# Designing a minibinder against a Curtobacterium DUF6941 protein

The target was a DUF6941 family protein from an unclassified Curtobacterium.

Target sequence: MIHLGAALLCDAVTVRENLLHVLGGGVTRLPRPGFPAPLAAEVALLLYVDGEPGVEVTHRVTGECRLRGTDDAPIFAFEYTLRTVLGSEEGAQSVSAVLPLGNVGVPAAGAYEITISVDEMPVGRIPFTAILDETLLPSWDDPAN

Starting binder sequence: ERKVTVEKKVVSESPGYTVREATLEEELDDGSTLEQTFRLFVPNDFVFDDASFSLAFSEVIDD

The two are predicted to dock like this:
């Protein structure tokens, strides 16, 4: 058995010793000076697995990100496969994972949603809003400076 | 003991998608083993130059 314990859009995520190290968890707004723009974020996943020790089991986590309220194609999709052999029957084993999405392109301002399924069952949603903020534009540089 | 294997693959045959793949293998303290395979599908319209896009999957590789 597997289930999703958490899914967070974050500024940065590292996994060390099967623990999540999260910077800026809970990103929901993406101000950018123009579009298309890089997503420049990562998804942290926490999964819980239990089952018979010594038995190899494969699980799939899938997802896609779409602009809400449209039929547009996803701006990205992912497939994460987890193959486990558990060492103990006592309690659930946690699995920490990172989806590195830093250079995925966001084509336009709008409300987006990452949908997440575990073994084809929808289990999570991460909404975020890409916002045009022209005050973030770099100053146009004069080459004479 | 930690092993990280990163495999990058571009599949131009998908309907306009670039595919990136990474596999990580790990043994935990209780003897559990984990193999994680991540595949990311990104529309080609939003793939920047190859150098910029390749950096999106920077991972720390341990020996």
């Amino acid at each position: 058995m597997i289930h999703l314990g958490a899914a967070l859009l974050c500024d940065a995520v590292t996994v060390r010793e099967n623990l999540l190290h999260v910077l800026g968890g809970g990103v929901t707004r993406l101000p950018r000076p123009g579009f298309p723009a890089p997503l420049a974020a990562e998804v942290a996943l926490l999964l819980y697995v239990d089952g018979e020790p010594g038995v190899e089991v494969t699980h799939r986590v899938t997802g896609e990100c779409r602009l809400r309220g449209t039929d547009d194609a996803p701006i990205f999709a992912f497939e994460y496969t987890l193959r486990t052999v558990l060492g103990s029957e006592e309690g659930a084993q946690s699995v920490s994972a990172v989806l590195p999405l830093g250079n995925v392109g966001v084509p336009a301002a709008g409300a987006y949603e990452i949908t997440i399924s575990v073994d084809e069952m929808p289990v999570g949603r991460i909404p975020f809003t890409a916002i045009l903020d022209e005050t973030l534009l770099p100053s146009w540089d004069d080459p004479a400076n | 003991e930690r092993k990280v294997t990163v495999e990058k693959k571009v599949v131009s045959e998908s309907p306009g998608y670039t595919v990136r793949e990474a596999t990580l293998e790990e043994e935990l303290d209780d003897g559990s083993t984990l193999e994680q395979t991540f595949r990311l599908f990104v529309p080609n319209d939003f793939v920047f130059d190859d150098a910029s896009f390749s950096l999106a999957f920077s991972e720390v590789i341990d020996d």

All structures and outcomes described here are computed predictions, and none has been tested in the laboratory.

## The third strand and its flanking loops

Once the replacements F38Q and V47F were in the binder, predicted affinity was lower than for the starting design. F38, on the binder's third strand, had rested against target F78, L99 and P100. Glutamine kept only L99 and added a hydrogen bond to the backbone of target V98, while F47 gave a loop a new contact with target N103. Burying less nonpolar surface may have hurt, but either replacement could have been responsible. The starting design remained the current lead.

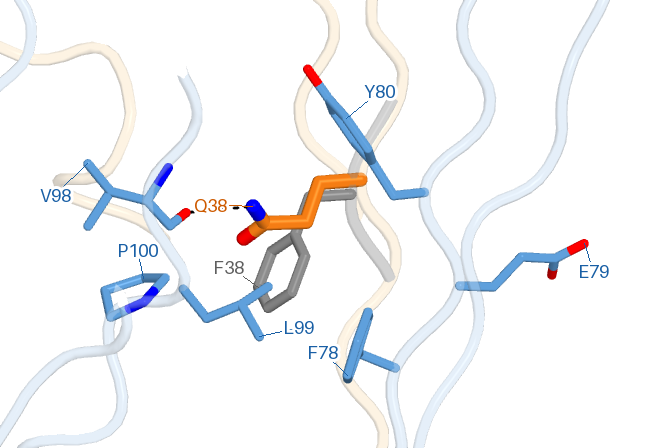
F38Q near target F78, L99 and P100, with the old side chain gray, the new one orange and target residues blue. Dashes in these pictures mark polar contacts in a single prediction; the text goes by what most predictions agree on, which may be fewer bonds.

With R2Y, D30N and E59D, the binder was predicted to grip the target more tightly than the current lead. All three lay in loops that had made little contact. Y2 lay against target E17 and N18, N30 hydrogen-bonded to target Q93, and D59 met target R16 and bonded to the backbone of E17. Nearby, binder A56 gained backbone pairing with target V15. Better anchoring around this part of the target probably helped, though the credit could not be divided. This variant became the current lead.

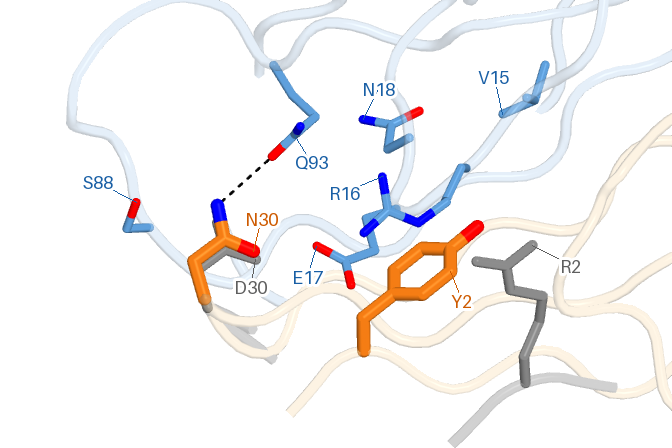
D30N and R2Y, with target E17, N18 and Q93.

The variant carrying R20N, L40F and F41M was predicted to bind far more loosely. On the binder's second strand, N20 gave up arginine's contact with target N103. L40 had fitted against target F76 and L101, whereas phenylalanine left F76 and spread across F78 and L99 to L101. M41 held target A77 but lost E79. The ring at position 40 touched more residues, yet perhaps fitted less comfortably than leucine.

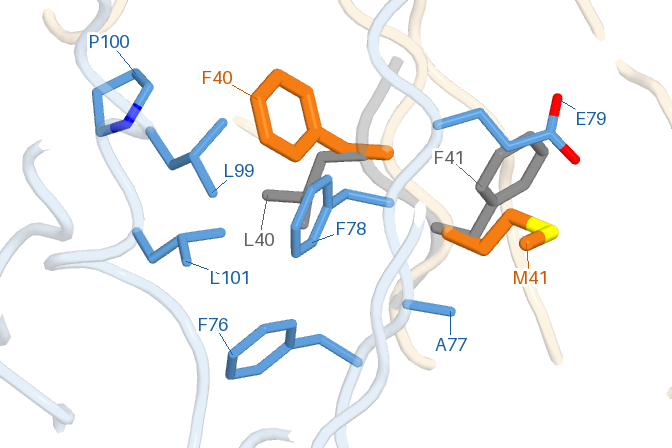
L40F and F41M, with target F76, A77, F78, E79 and L101.

After E35F, T37S and P43A, computed affinity fell. All three third-strand positions made backbone hydrogen bonds in this variant, to target R83, T81 and I75 respectively. However, F35 could only lean on R83, where glutamate had formed a salt bridge, and A43 lacked proline's packing against I75. Backbone pairing alone apparently could not make up for what the side chains had supplied.

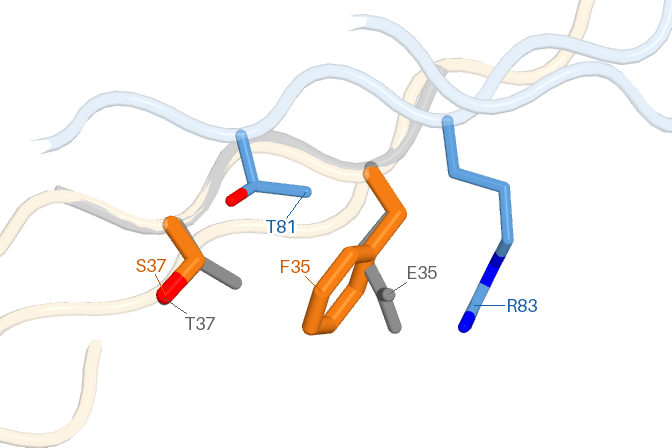
E35F and T37S, with target R83 and T81.

## The edge around target T14 to N18

Y2R and A56L together loosened the predicted grip. Restoring arginine at position 2 kept target E17 but surrendered N18. Binder A56 had nestled against target T14 and V98 while pairing with the backbone of V15, and leucine retained only V98. Backbone hydrogen bonds need two chains to approach closely, so the larger side chain may have held the loop away.

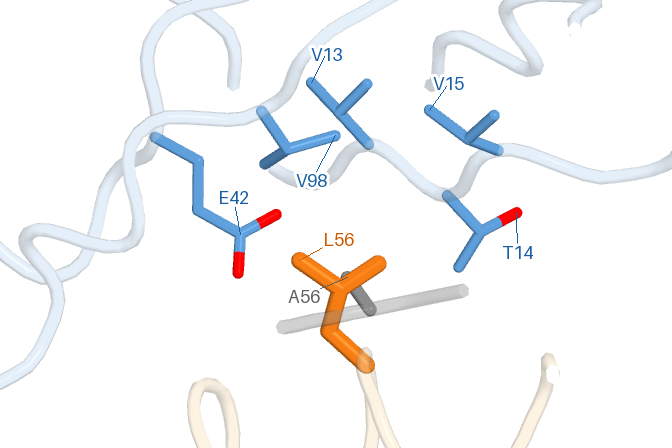
A56L, with target T14, V15 and V98.

The D49G and S58D variant was modelled as binding more tightly. Binder S58 had bonded only to the backbone of target V15. Aspartate kept the backbone pairing, lay against target T14 and R16, hydrogen-bonded to T14 and formed a salt bridge with R16. A short acidic side chain seems well suited to this hydroxyl and positive charge. Position 49 had no steady contact before or after, but glycine may have let the loop adjust, since binder D50 gained a hydrogen bond to target N103. Both replacements were carried forward into the current lead.

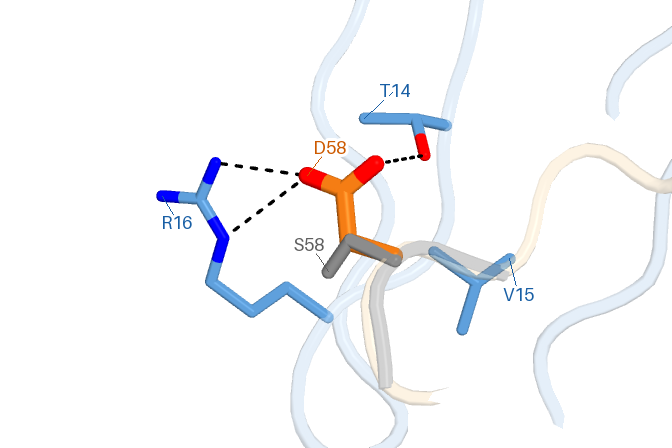
S58D, with target T14, V15 and R16.

## Along and around the paired strand

With L28F, F38Q and F57Y in the sequence, predicted affinity was about unchanged, and the current lead stayed. F28 touched target N18 and Q93, just as leucine had. Q38 left target L99 and P100 for Y80, while Y57 kept target V15 and added a hydrogen bond to the backbone of S96. Gains and losses may have cancelled. The ring at position 38 was evidently dispensable in this combination, a reason not to blame the earlier decline on F38Q alone.

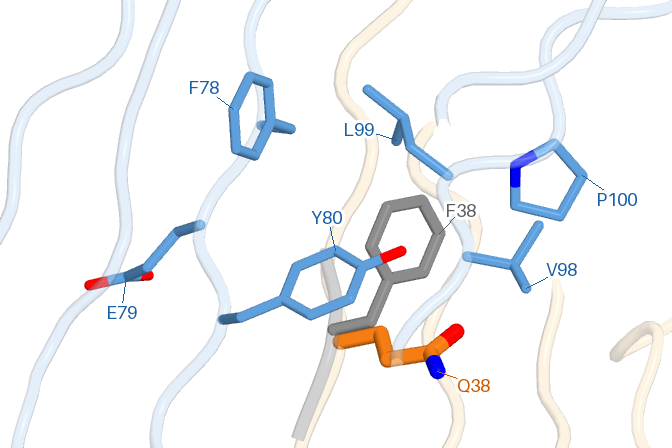
F38Q, with target Y80, L99 and P100.

Once E35A and D58N were made, the binder was expected to hold the target far more loosely. A35 still paired with and touched target R83, but could not form the salt bridge. N58 lost all steady contact, although asparagine is almost the same size as aspartate. Two acids that had faced target arginines were neutralized together, which suggests that charge mattered without showing which site mattered more.

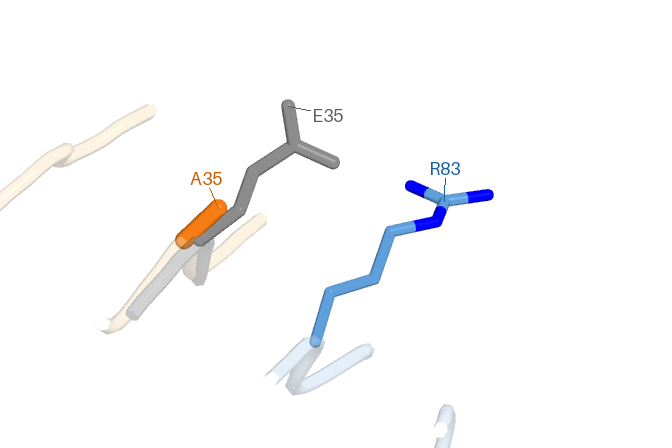
E35A, with target R83.

The variant combining L34V, V47F and F48N bound more loosely in the prediction. V34 preserved leucine's contacts with target T84 and V95. The larger change was in the loop after the strand, where binder F48 had covered target P36, A37 and P38 and paired with the backbone of N103. N48 made no steady contact, and F47 took over part of that surface. The substitute ring seemingly fell short, as binder F46 also lost its backbone pairing with target G105.

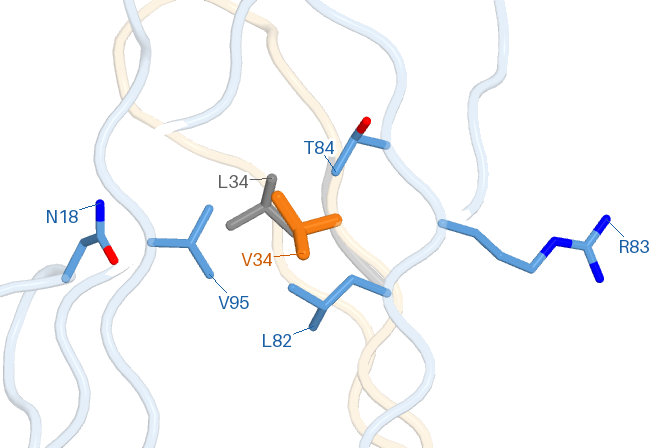
L34V, with target T84 and V95.

L40W with F48Q lowered computed affinity greatly. Tryptophan abandoned target F76 and L101 for F78 and P100, and Q48 merely grazed target N103, leaving the P36 to P38 patch. Proline and alanine offer mostly nonpolar surface, which probably suits a phenyl ring better than an amide. The bulk of W40 may have added to the penalty.

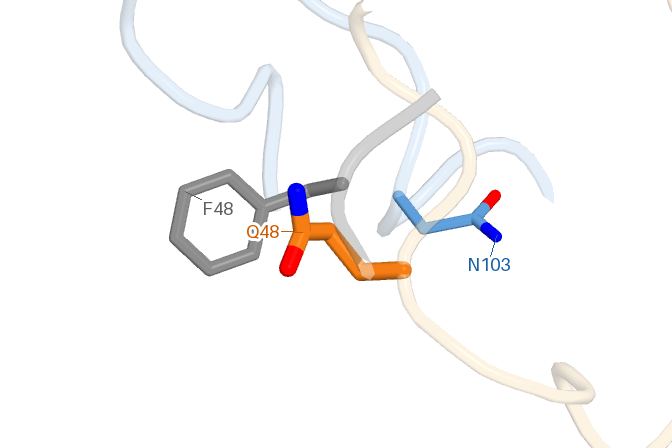
F48Q near target N103, with the old binder superimposed on the new pose.

## The loops and the strand's far end

With N30Y and D50Y, the predicted grip was far looser than the current lead's. Binder N30 had hydrogen-bonded to target Q93, and D50 to target N103 through a backbone interaction. The variant could not be placed on the target with confidence, so its contacts offered no explanation. Aspartate and asparagine often stabilize turns, and tyrosines might have disturbed those shapes, but that is conjecture.

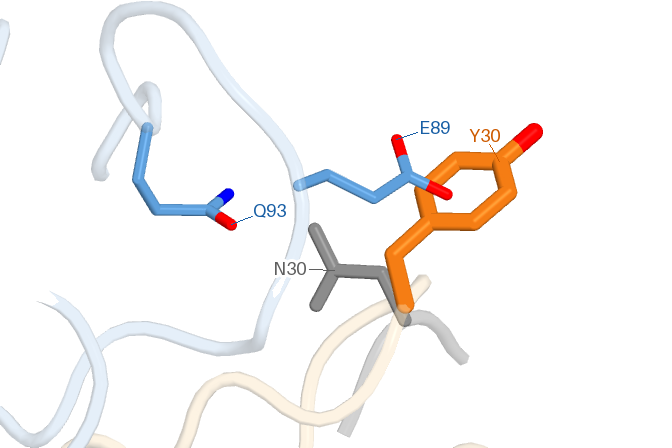
N30Y, with target E89 and Q93.

The F41V, V42A and D58S variant was also predicted to bind much more weakly. V41 kept backbone pairing with target A77 but lost the ring's packing on A77 and E79. Position 42 was only marginally in contact either way. Serine at position 58 just brushed target V15, without the bonds to T14 and R16. Returning to serine had not even restored the original backbone pairing, so the loop may have loosened as a whole.

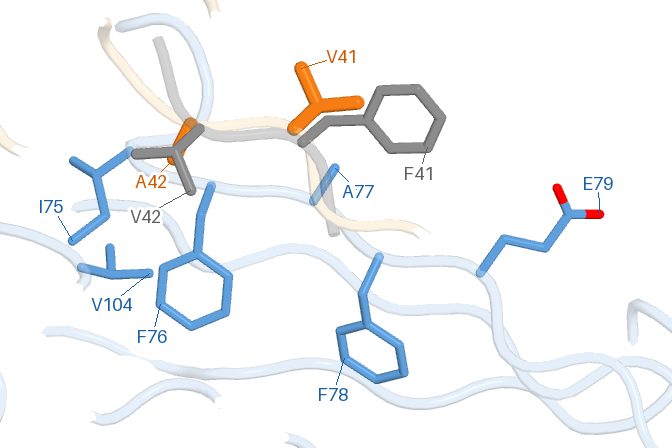
F41V and V42A, with target I75, F76, A77 and E79.

Once F41L and F57N were introduced, modelled affinity dropped. Like valine, L41 paired with target A77 without packing on A77 or E79. N57 moved from target V15 to R16, leaving a nonpolar partner that both phenylalanine and tyrosine had reached. Methionine, valine and leucine at position 41 had each lost target E79, suggesting that a broad ring spans this stretch best.

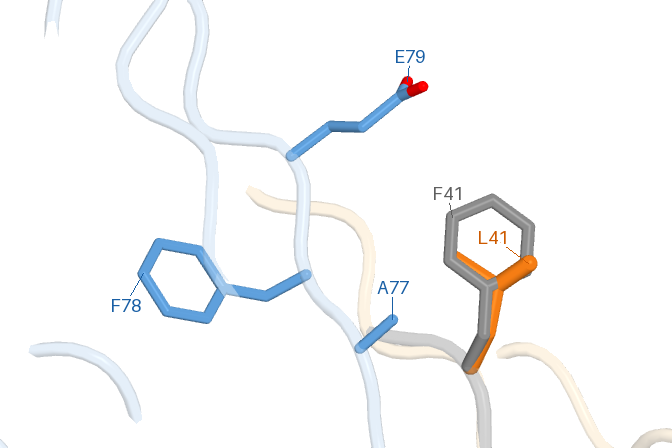
F41L, with target A77, F78 and E79.

R20V and A56V made the expected grip much looser. Binder R20 had only skimmed target P100, N103 and V104, and valine made no steady contact. V56 lost alanine's backbone-mediated bonds with target T14 and V15 and only grazed its surroundings. As with leucine, extra bulk probably prevented a close approach, although R20V could also have affected the binder's fold.

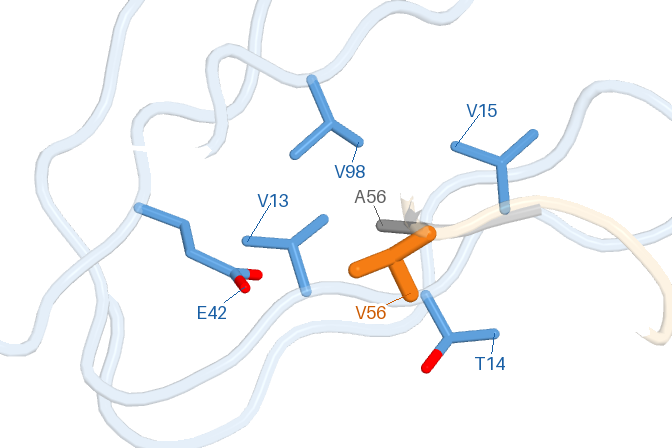
A56V, with target T14, V15 and V98.

With R39I, V47P and D58Y, the binder was computed to bind far less tightly. I39 kept backbone pairing with target E79 but lost the salt bridge. P47 gave up a faint contact with target N103, and proline may have constrained the loop. Y58 scarcely reached target V15. Neither asparagine, serine nor tyrosine had reproduced aspartate's hold on target T14 and R16.

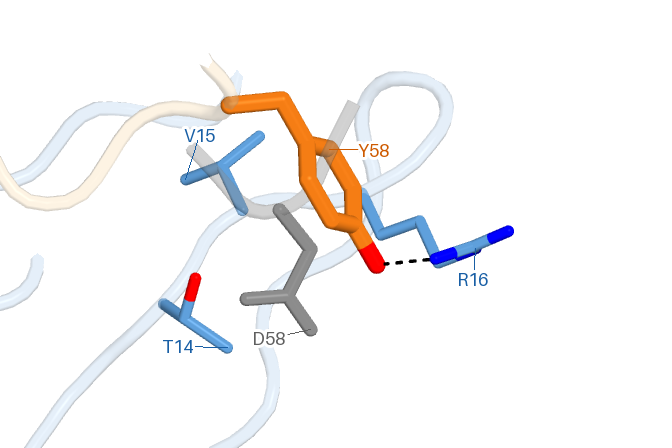
D58Y, with target T14, V15 and R16.

## The nonpolar patches near target P36 and L101

After Y2Q and F48Y, predicted affinity was much lower. Q2 touched and hydrogen-bonded to target E17 but lost N18. Y48 kept target A37, P38 and the pairing with N103, exchanging P36 for G105. Binder D50 also lost its bond to target N103. The added hydroxyl may have shifted the ring, but these modest changes did not fully explain so large a decline.

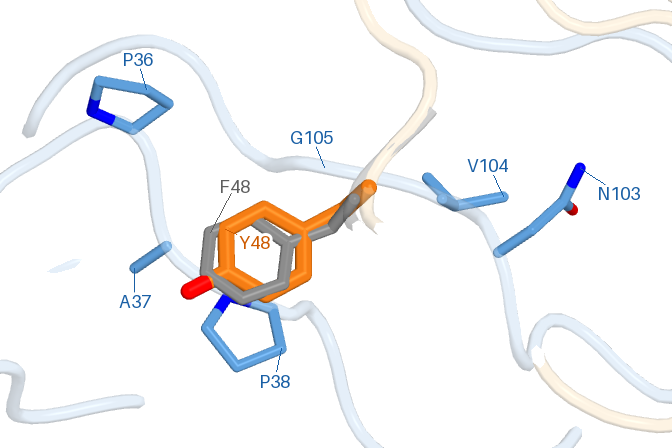
F48Y, with target P36, A37, P38, N103 and G105.

L40Y with S52D gave a far looser modelled grip. Y40 touched target P100 and L101 but, like the other rings tried there, lost F76. Its binder neighbours suffered too: F38 lost target P100, and R39 its salt bridge with target E79. Loop position 52 merely traded a faint contact with target N103 for one with P100. Crowding at position 40 seemed the likelier cause.

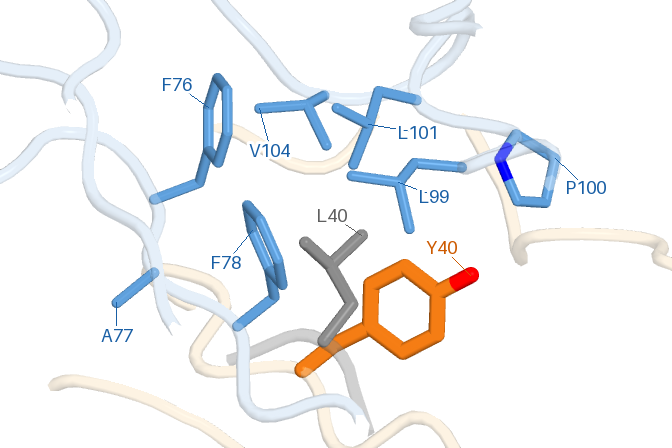
L40Y, with target F76, P100 and L101.

The F38M, L40F and F46M variant was predicted to bind far more loosely as well. M38 left target L99 and P100 for Y80, while F40 again spread over F78 and L99 to L101 at the expense of F76. M46 kept target P107 and the pairing with G105, but swapped I75 for P36. All three side chains remained nonpolar, so shape was probably the difficulty.

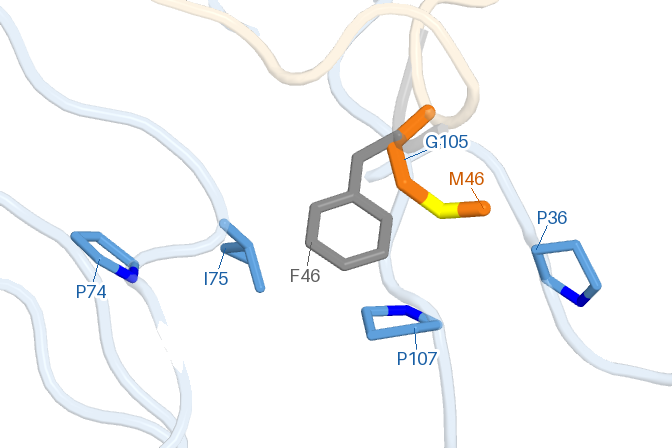
F46M, with target P36, I75, G105 and P107.

## What this target wants from a binder

The best design overall carried R2Y, D30N, D49G, S58D and E59D. It was predicted to bind far better than the starting design, with a confidently modelled interface.

Final binder sequence: EYKVTVEKKVVSESPGYTVREATLEEELDNGSTLEQTFRLFVPNDFVFGDASFSLAFDDVIDD

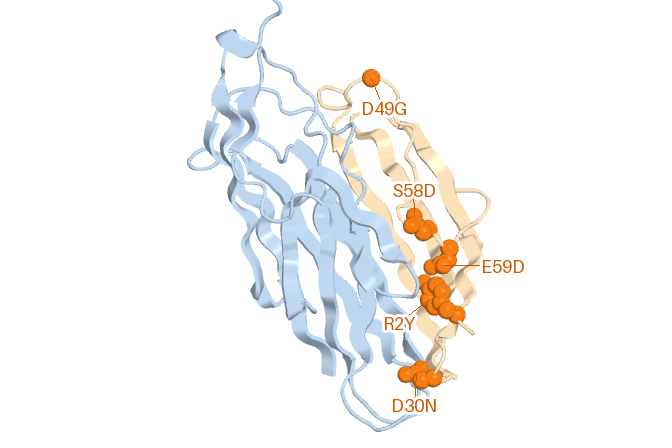
The final complex, with the target pale blue, the binder pale orange and side chains that differ from the start as orange spheres.

Because replacements came in groups, preferences at single positions remain inferences. The predictions favor a binder strand, residues 33 to 41, paired with the target's backbone from V85 to A77. Along it, they favor complementary charges, with binder E35 facing target R83 and binder R39 facing target E79. They also favor leucine at position 40 against target F76 and L101, and phenylalanine at 41 across target A77 and E79.

In the loops, the predictions favor phenylalanine at 48 over target P36 to P38, a small alanine at 56 and an aromatic ring at 57 beside target V15, and aspartate at 58 against target T14 and R16. Binder Y2, N30 and D59 were favored as a set, supplying contacts with target R16 to N18 and Q93. Positions 28 and 38 appeared more tolerant, at least in one combination.

The predictions argue against aromatic rings at 40, extra bulk at 56, polar groups at 48, non-aromatic side chains at 41, and removing the charges at 35, 39 or 58.